Scientist: The target is 5-hydroxyisourate hydrolase from Actinomycetes: MTVSTHVLDSTVGRPATAVGVRLECAGDTVATGRTDADGRIPALPTPLEGVYRLVFDLDGRSGFYPEVVITFRVSDPAAHYHVPLLLSPFAYSTYRGS

The starting antibody Fv, numbered sequentially along each chain, is: VH: QVQLVQSGAEVKKPGASVKVSCKAFGYTFTNYILHWVRQAPGQGLEWVGWIVPSWDYANYAQKFQGRVTMTRDTSISTAYMELSRLRSDDTAVYYCARERNVSAYLAIWGQGTMVTVSS VL: DIQMTQSPSSVSASVGDRVTIACRASESIGRALNWYQQRPGKAPQLLIYAASSLQSGVPSRFSGSGSGTDFTLTINSLQPEDFATYYCQQYYSTPLTFGGGTKLEIK

Predicted structure:
């Protein structure tokens, strides 16, 4: 019923704190959050199955990526999904964690 | 028009608590993070914390941890900041401020609430 | 915590002058820096976000520059409404912190 994220600045190997994130579903904002001191948002709600977008506001942090969008599918709305962002100057990666 | 309207001025004695309200108009209250920022007379701005209104999650500056509580009532689009164990150096104008869109920039500010702590 | 140091603390200038205000972070914050204007008796207003981006409705005589630790707000051709106090603020990490302010006064 939730998604978490963790933003890591892999250039310096540190969490990216205070990063604004919004969660969208079907073109609507479902929730917003901001990464804590460990670079984490512990939970954003995913009440329905469907396709969601995590939108990371990186303006001021990344010169190349002012925004990153990670689209993911919720097939089991009772499950928790962990969708982290590993950010580098000219690359990023994500994966489904636990 | 988007605006934030705060509760009126308060005068308190040391050791008391104060609860300041911030009512939102003209936008979907639960879609934006609200911040609280204070300014002592003749001084600069100091960040107190933020609240995520969609589920009552807050983050506070360490200086205020244990004395501040940020809450909200989504049915009336209102955020609250309560500061306990007041002392004279808590005398300040307390502002609520909303992020621009869903970004970390404080674009919409309330008018401020003066809290005076004196014996 | 990231300390933000503004200089000068005050400046006197005339209408039409060019004014530059400096802000220095105690550690690198990339471009995660905002500038606010506060007129006497009023709430602050956002001028510049992400070091150099103008907020909607802000006149083009305002500009911001810098990255890392050193940042500058420049006001070209001062207008009477520009006499106010200016604050920088980092949003790189919590706690969010402001500079001490720069009061811009009419000469």
């Amino acid at each position: 019923m939730t998604v978490s994220t963790h933003v890591l600045d892999s250039t310096v190997g540190r969490p990216a704190t205070a990063v604004g994130v919004r969660l969208e579903c079907a073109g609507d904002t479902v929730a917003t959050g901001r990464t804590d001191a460990d670079g984490r948002i512990p939970a954003l709600p995913t009440p329905l199955e469907g396709v969601y977008r995590l939108v990371f506001d990186l303006d001021g942090r990344s010169g190349f990526y002012p925004e990153v969008v990670i689209t993911f599918r919720v097939s089991d709305p009772a499950a928790h999904y962990h969708v982290p962002l590993l950010l580098s100057p000219f690359a990023y990666s994500t994966y489904r964690g636990s | 028009q988007v605006q934030l309207v705060q509760s009126g001025a308060e005068v308190k004695k040391p050791g008391a608590s104060v609860k300041v309200s911030c009512k939102a108009f003209g936008y979907t209250f639960t879609n934006y993070i609200l911040h609280w920022v204070r300014q002592a007379p003749g001084q600069g701005l100091e960040w107190v914390g933020w609240i995520v209104p969609s589920w009552d999650y807050a983050n506070y500056a360490q200086k205020f941890q244990g004395r501040v509580t940020m809450t909200r009532d989504t049915s009336i689009s209102t955020a609250y900041m309560e500061l306990s164990r007041l002392r004279s150096d808590d005398t300040a104008v307390y502002y609520c401020a909303r992020e621009r869109n869903v970004s970390a920039y404080l674009a919409i500010w309330g008018q401020g609430t003066m809290v005076t702590v004196s014996s | 915590d990231i300390q933000m140091t503004q200089s000068p603390s005050s400046v006197s200038a005339s209408v039409g002058d060019r004014v530059t205000i400096a802000c220095r972070a105690s550690e690198s914050i990339g471009r995660a820096l905002n500038w606010y204007q506060q007129r006497p008796g009023k709430a602050p207003q956002l001028l510049i976000y992400a070091a150099s981006s103008l907020q909607s409705g802000v006149p083009s005589r305002f500009s911001g520059s810098g990255s890392g630790t050193d940042f500058t707000l420049t006001i070209n051709s001062l207008q009477p409404e520009d006499f106010a106090t200016y604050y920088c603020q980092q949003y790189y990490s919590t706690p969010l912190t402001f500079g001490g302010g720069t009061k811009l006064e009419i000469k």

How does it sit?

Colleague: I label binder residues VH or VL and leave target residues unlabelled. VH Ile33 and VH Trp50 lie against the target's strand residue Arg34, which forms a salt bridge with VH Glu99. VL holds the Asp59 to Arg61 loop through hydrogen bonds involving backbone atoms. All structures and outcomes here come from comparing computed models, not from measurements.

Scientist: Do VH p.Asn31Asp and VL p.Tyr91Asn undermine this starting reference?

Colleague: Yes, predicted binding weakens. VH Asn31 normally touches Thr29, and VL Tyr91 hydrogen-bonds to the Asp59 backbone. The candidate cannot be placed reliably, so the cause is unclear.

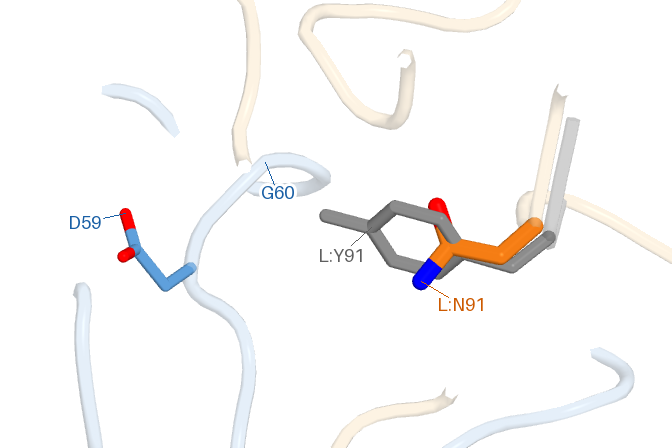
VL p.Tyr91Asn near Asp59 and Gly60, with the old side chain gray, the new orange and target residues blue. Only one of the repeated predictions is pictured each time, with dashes for its possible hydrogen bonds; some don't hold up in repeat predictions, and the text doesn't count them.

Scientist: Is a candidate with VH p.Trp55Val, VH p.Ser103Trp and VL p.Arg31Asn stronger or weaker?

Colleague: Weaker, by prediction, and its placement is uncertain. The original residues meet Ala43 and Pro45, Asp57, and Gly60, respectively. Tryptophan may be too bulky for serine's hydrogen-bonding site.

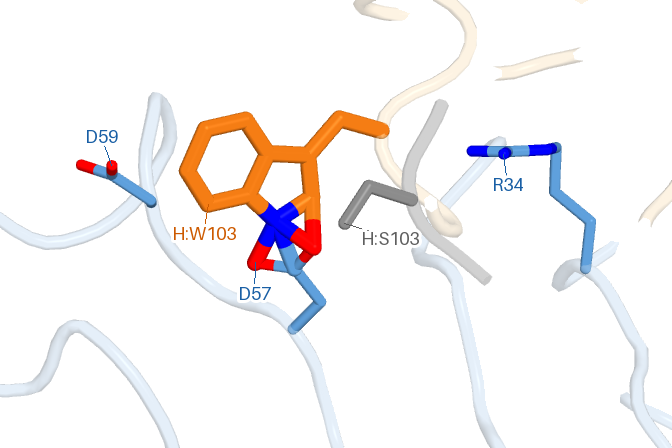
VH p.Ser103Trp near Arg34, Asp57 and Asp59.

Scientist: Should VH p.Tyr57Trp, VL p.Gly30Glu and VL p.Tyr92Ile gain or lose affinity?

Colleague: They are expected to lose it. The first two positions only graze the target, while VL Tyr92 bonds through its backbone to Thr17 and Arg61. No dependable pose emerges to explain the loss.

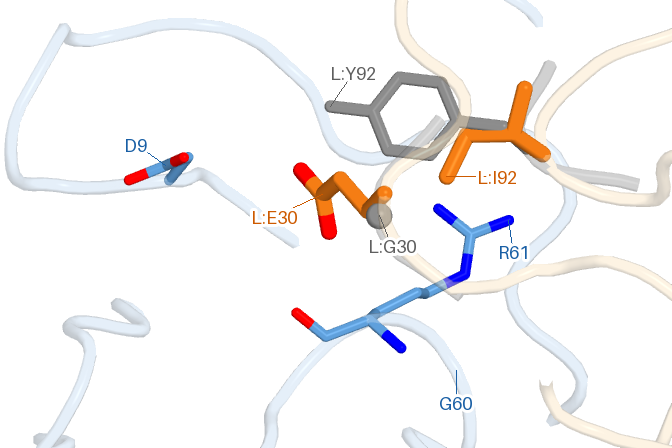
VL p.Tyr92Ile and VL p.Gly30Glu near Asp9, Gly60 and Arg61.

Scientist: Do VH p.Ile33Met, VH p.Val52Ser and VL p.Leu96Phe undermine the reference?

Colleague: No, they bring a large predicted gain and become the new reference. VH Met33 extends its packing to Thr32. In CDR-H2, VH Ser52 hydrogen-bonds to Thr32's side chain and backbone, which valine's side chain cannot do. VL Phe96 rests against Ala18 and Arg34, where leucine only brushed Ala18. The credit is shared.

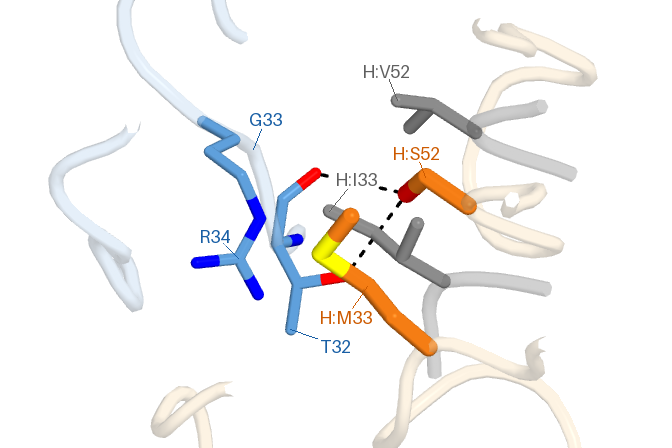
VH p.Ile33Met and VH p.Val52Ser near Thr32, Gly33 and Arg34.

Scientist: Stronger or weaker with VH p.Val102Ile and VL p.Gly30Arg?

Colleague: Stronger in the model, and both carry forward. In CDR-H3, the larger VH Ile102 trades Thr32 for Val55 and Asp57 while still covering Gly20 to Arg22. In CDR-L1, VL Arg30 reaches where glycine cannot, forming a salt bridge with Asp9 and bonding to Arg61's backbone.

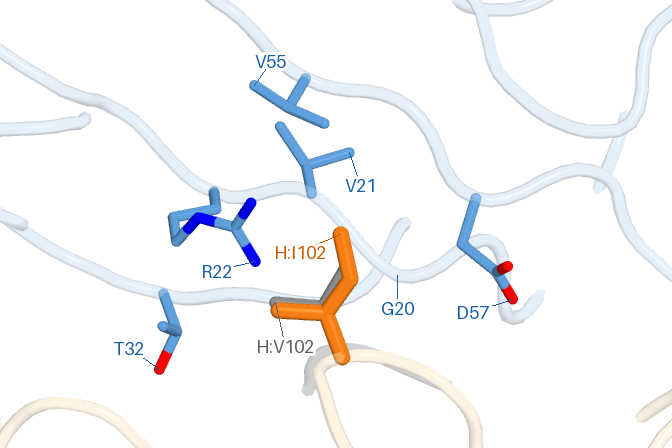
VH p.Val102Ile near Gly20, Val21, Arg22, Val55 and Asp57.

Scientist: Assess affinity with VH p.Met33Ile and VH p.Ile102Val.

Colleague: A loss is predicted, so the reference stays. VH Ile33 gives up Arg34, and VH Val102 exchanges Val55 and Asp57 for Thr32. Reach probably matters at one or both positions.

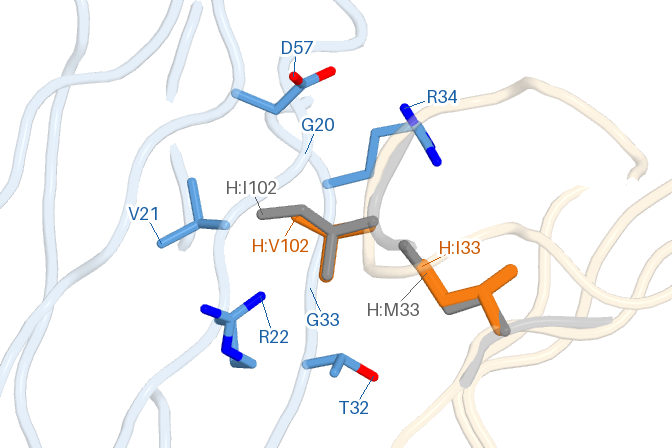
VH p.Ile102Val and VH p.Met33Ile near Arg22, Thr32, Arg34 and Asp57.

Scientist: Do VH p.Trp50Tyr, VL p.Arg31Asn, VL p.Ala50Leu and VL p.Ser93Thr undercut the reference?

Colleague: Yes, modelled binding falls. VH Tyr50 keeps Arg34, and VL Leu50 settles against Asp59 and Gly60, but VL Asn31 loses the backbone bond to Gly60 and VL Thr93 has no lasting contact. VH Ser52 also releases Thr32's backbone. The added packing may not repay those bonds.

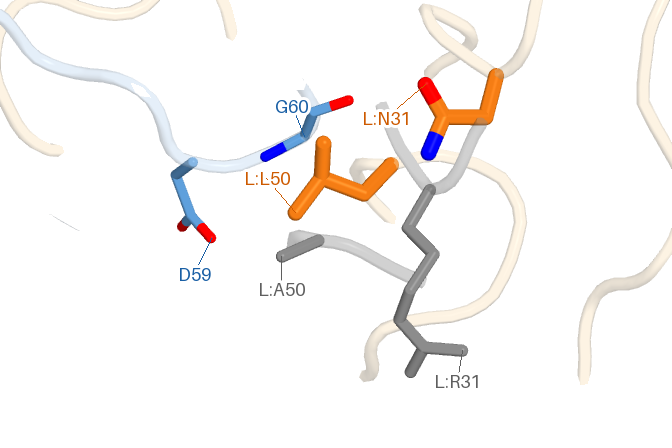
VL p.Ala50Leu and VL p.Arg31Asn near Asp59 and Gly60.

Scientist: Which describes VH p.Ser52Phe with VL p.Thr94Leu, stronger or weaker?

Colleague: Far weaker, as computed. VL Leu94 lies against Ala18 and VH Phe52 covers Thr32 and Gly33, but hydrogen bonds to Thr32 vanish from VH positions 52, 54 and 55. The ring probably disrupts a close polar fit along the strand.

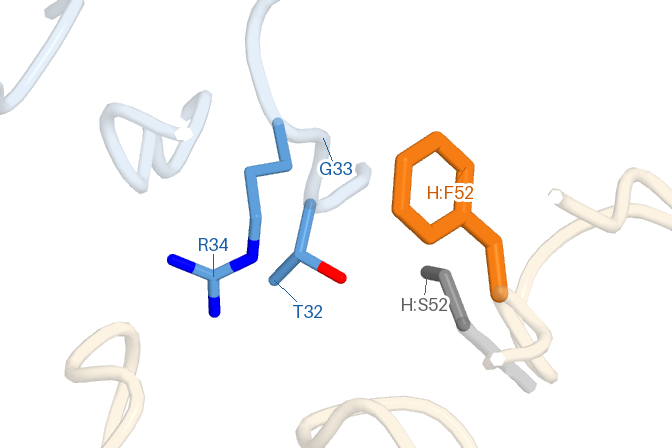
VH p.Ser52Phe near Thr32, Gly33 and Arg34.

Scientist: Is affinity likely to rise or fall with VH p.Trp55Ile, VH p.Tyr57Asp, VH p.Asn101Gly and VL p.Ser93Asp?

Colleague: It is predicted to rise, making this the reference. In CDR-L3, VL Asp93 gains a hydrogen bond to Thr17. Yet VH Ile55 retains only Leu44 from tryptophan's broad patch, VH Gly101 drops a bond to Arg22, and VH Asp57 makes no stable contact. VH Ser52 loses its bond to Thr32's side chain, while VH Ile102 picks up Thr32. These contacts do not readily explain the gain.

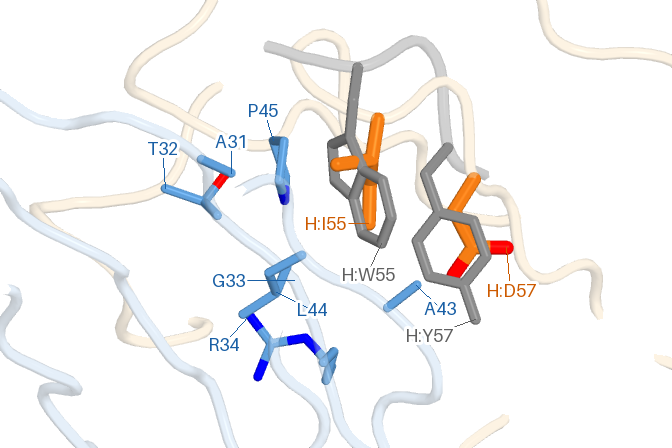
VH p.Trp55Ile and VH p.Tyr57Asp near Thr32, Arg34, Leu44 and Pro45.

Scientist: Do VL p.Arg30Ala and VL p.Thr94Ile undermine that reference?

Colleague: No, the candidate keeps pace in the predictions, without replacing it. VL Ala30 loses the Asp9 salt bridge, while VL Ile94 finds Asp36. Either the bridge matters little or new packing compensates.

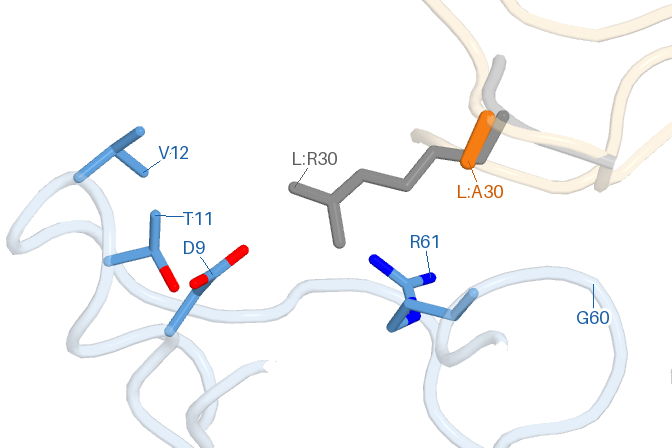
VL p.Arg30Ala near Asp9, Gly60 and Arg61.

Scientist: Do VL p.Arg30Met and VL p.Tyr91Asp make a stronger binder or a weaker one?

Colleague: Neither; predicted binding is equivalent, and the reference stands. VL Met30 keeps only the packing against Arg61, and VL Asp91 loses the bond to Asp59's backbone. The salt bridge again looks dispensable.

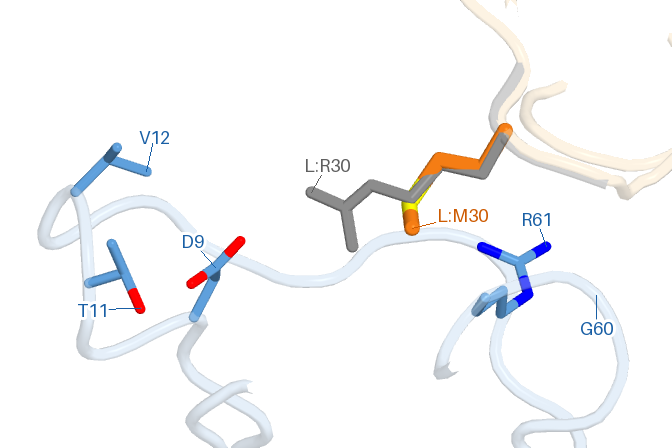
VL p.Arg30Met near Asp9, Gly60 and Arg61.

Scientist: How should affinity respond to VH p.Ile102Glu and VL p.Phe96Glu?

Colleague: It is expected to drop. VH Glu102 merely skims Arg22 and Asp57, and VL Glu96 leaves Ala18 and Arg34. Carboxylates are costly to bury, which may count against them here, especially beside acidic Asp57.

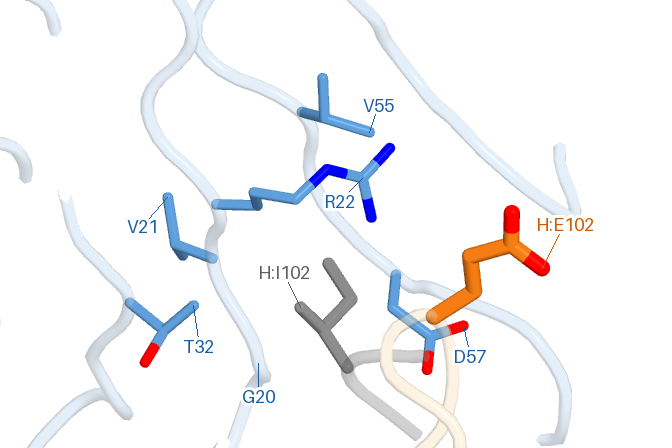
VH p.Ile102Glu near Gly20, Val21, Arg22, Val55 and Asp57.

Scientist: Do VH p.Asn31His, VH p.Met33Asn, VH p.Glu99Gln and VL p.Thr94Arg undermine the reference?

Colleague: Yes, predicted binding is far weaker, with no trustworthy pose. Removing the charge of VH Glu99 and the packing of VH Met33 may loosen the hold on Arg34, though no mutation is isolated.

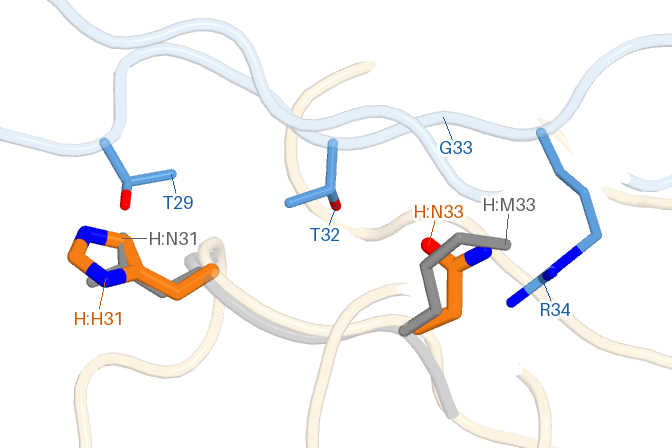
VH p.Met33Asn and VH p.Asn31His, overlaid on the reference pose, near Thr29, Thr32, Gly33 and Arg34.

Scientist: Stronger or weaker with VH p.Ile55Phe, VL p.Ile29Thr, VL p.Arg31His and VL p.Tyr49Phe?

Colleague: Much weaker in the model. VH Phe55 adds Ala31 and Gly33, and the mutated VL positions keep their contacts. Elsewhere, VH Met33 loses Arg34, VH Ile102 loses Thr32 and VL Tyr91 loses Arg61. The fit may shift, but the size of the drop is unexplained.

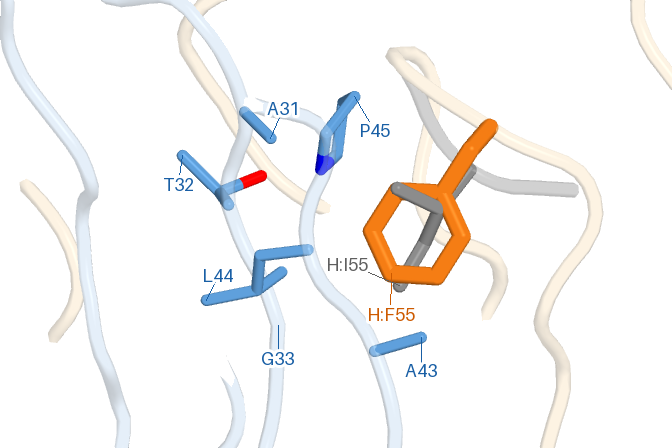
VH p.Ile55Phe near Ala31, Gly33 and Leu44.

Scientist: Would VH p.Tyr105Arg with VL p.Phe96Leu gain or lose affinity?

Colleague: Probably neither; computed affinity holds, and the reference is unchanged. VH Arg105 loses a hydrogen bond to Asp59, and VL Leu96 only brushes Ala18. New contacts from VH Trp50 to Ala18 and VL Tyr92 to Thr17 may compensate.

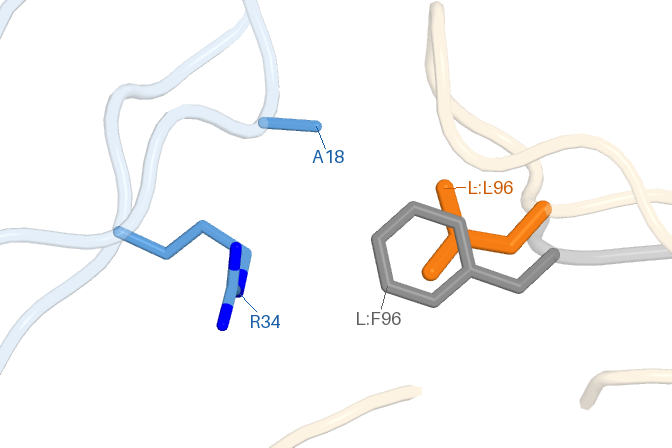
VL p.Phe96Leu near Ala18 and Arg34.

Scientist: Do VH p.Ala104Trp and VL p.Arg30His undermine the reference?

Colleague: Yes, the predicted loss is large. VH Trp104 presses against Arg34, which alanine hardly reached, while VL Phe96 loses Arg34 and VH Ile102 loses Val21 and Thr32. VL His30 lacks the Asp9 bridge, but so do the tolerated alanine and methionine, so crowding by tryptophan seems plausible, though unproven.

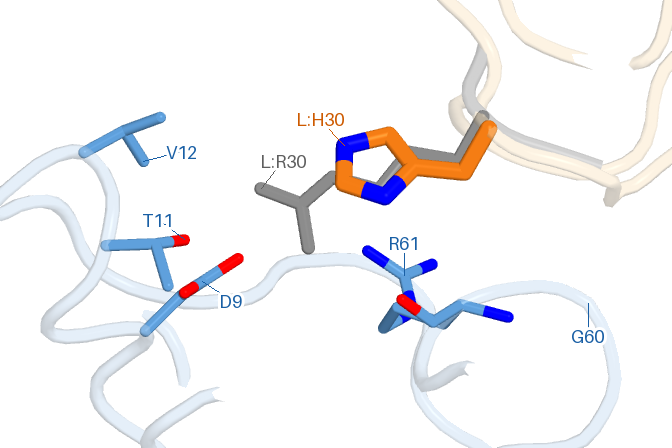
VL p.Arg30His near Asp9, Gly60 and Arg61.

Scientist: Which design comes out best overall?

Colleague: The current reference, predicted to bind far better than the start. It carries p.Ile33Met, p.Val52Ser, p.Trp55Ile, p.Tyr57Asp, p.Asn101Gly and p.Val102Ile in VH, and p.Gly30Arg, p.Ser93Asp and p.Leu96Phe in VL.

Its sequence is: VH: QVQLVQSGAEVKKPGASVKVSCKAFGYTFTNYMLHWVRQAPGQGLEWVGWISPSIDDANYAQKFQGRVTMTRDTSISTAYMELSRLRSDDTAVYYCARERGISAYLAIWGQGTMVTVSS VL: DIQMTQSPSSVSASVGDRVTIACRASESIRRALNWYQQRPGKAPQLLIYAASSLQSGVPSRFSGSGSGTDFTLTINSLQPEDFATYYCQQYYDTPFTFGGGTKLEIK

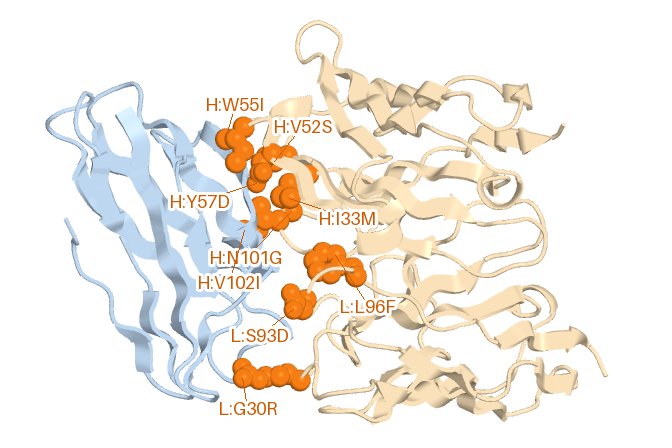
The final complex, target pale blue and binder pale orange, with side chains that differ from the start as orange spheres.

Scientist: What does this target want from a binder?

Colleague: With the caution that mutations come in groups, the predictions favor surrounding Arg34 with acidic VH Glu99, flexible VH Met33 and aromatic VH Trp50. They favor small, polar VH Ser52 and VH Ser54 along Thr32's backbone, and branched, hydrophobic VH Ile102 across Gly20 to Arg22 and Val55. VL positions 31, 32 and 92 hold Gly60 and Arg61 through their backbones, while VL Asp93 meets Thr17. VL position 30 appears permissive, and VL position 96 can accept phenylalanine or leucine.

The predictions disfavor candidates with bulky rings at VH positions 52 or 104, glutamate at VH position 102 and VL position 96, or less charge and packing around Arg34.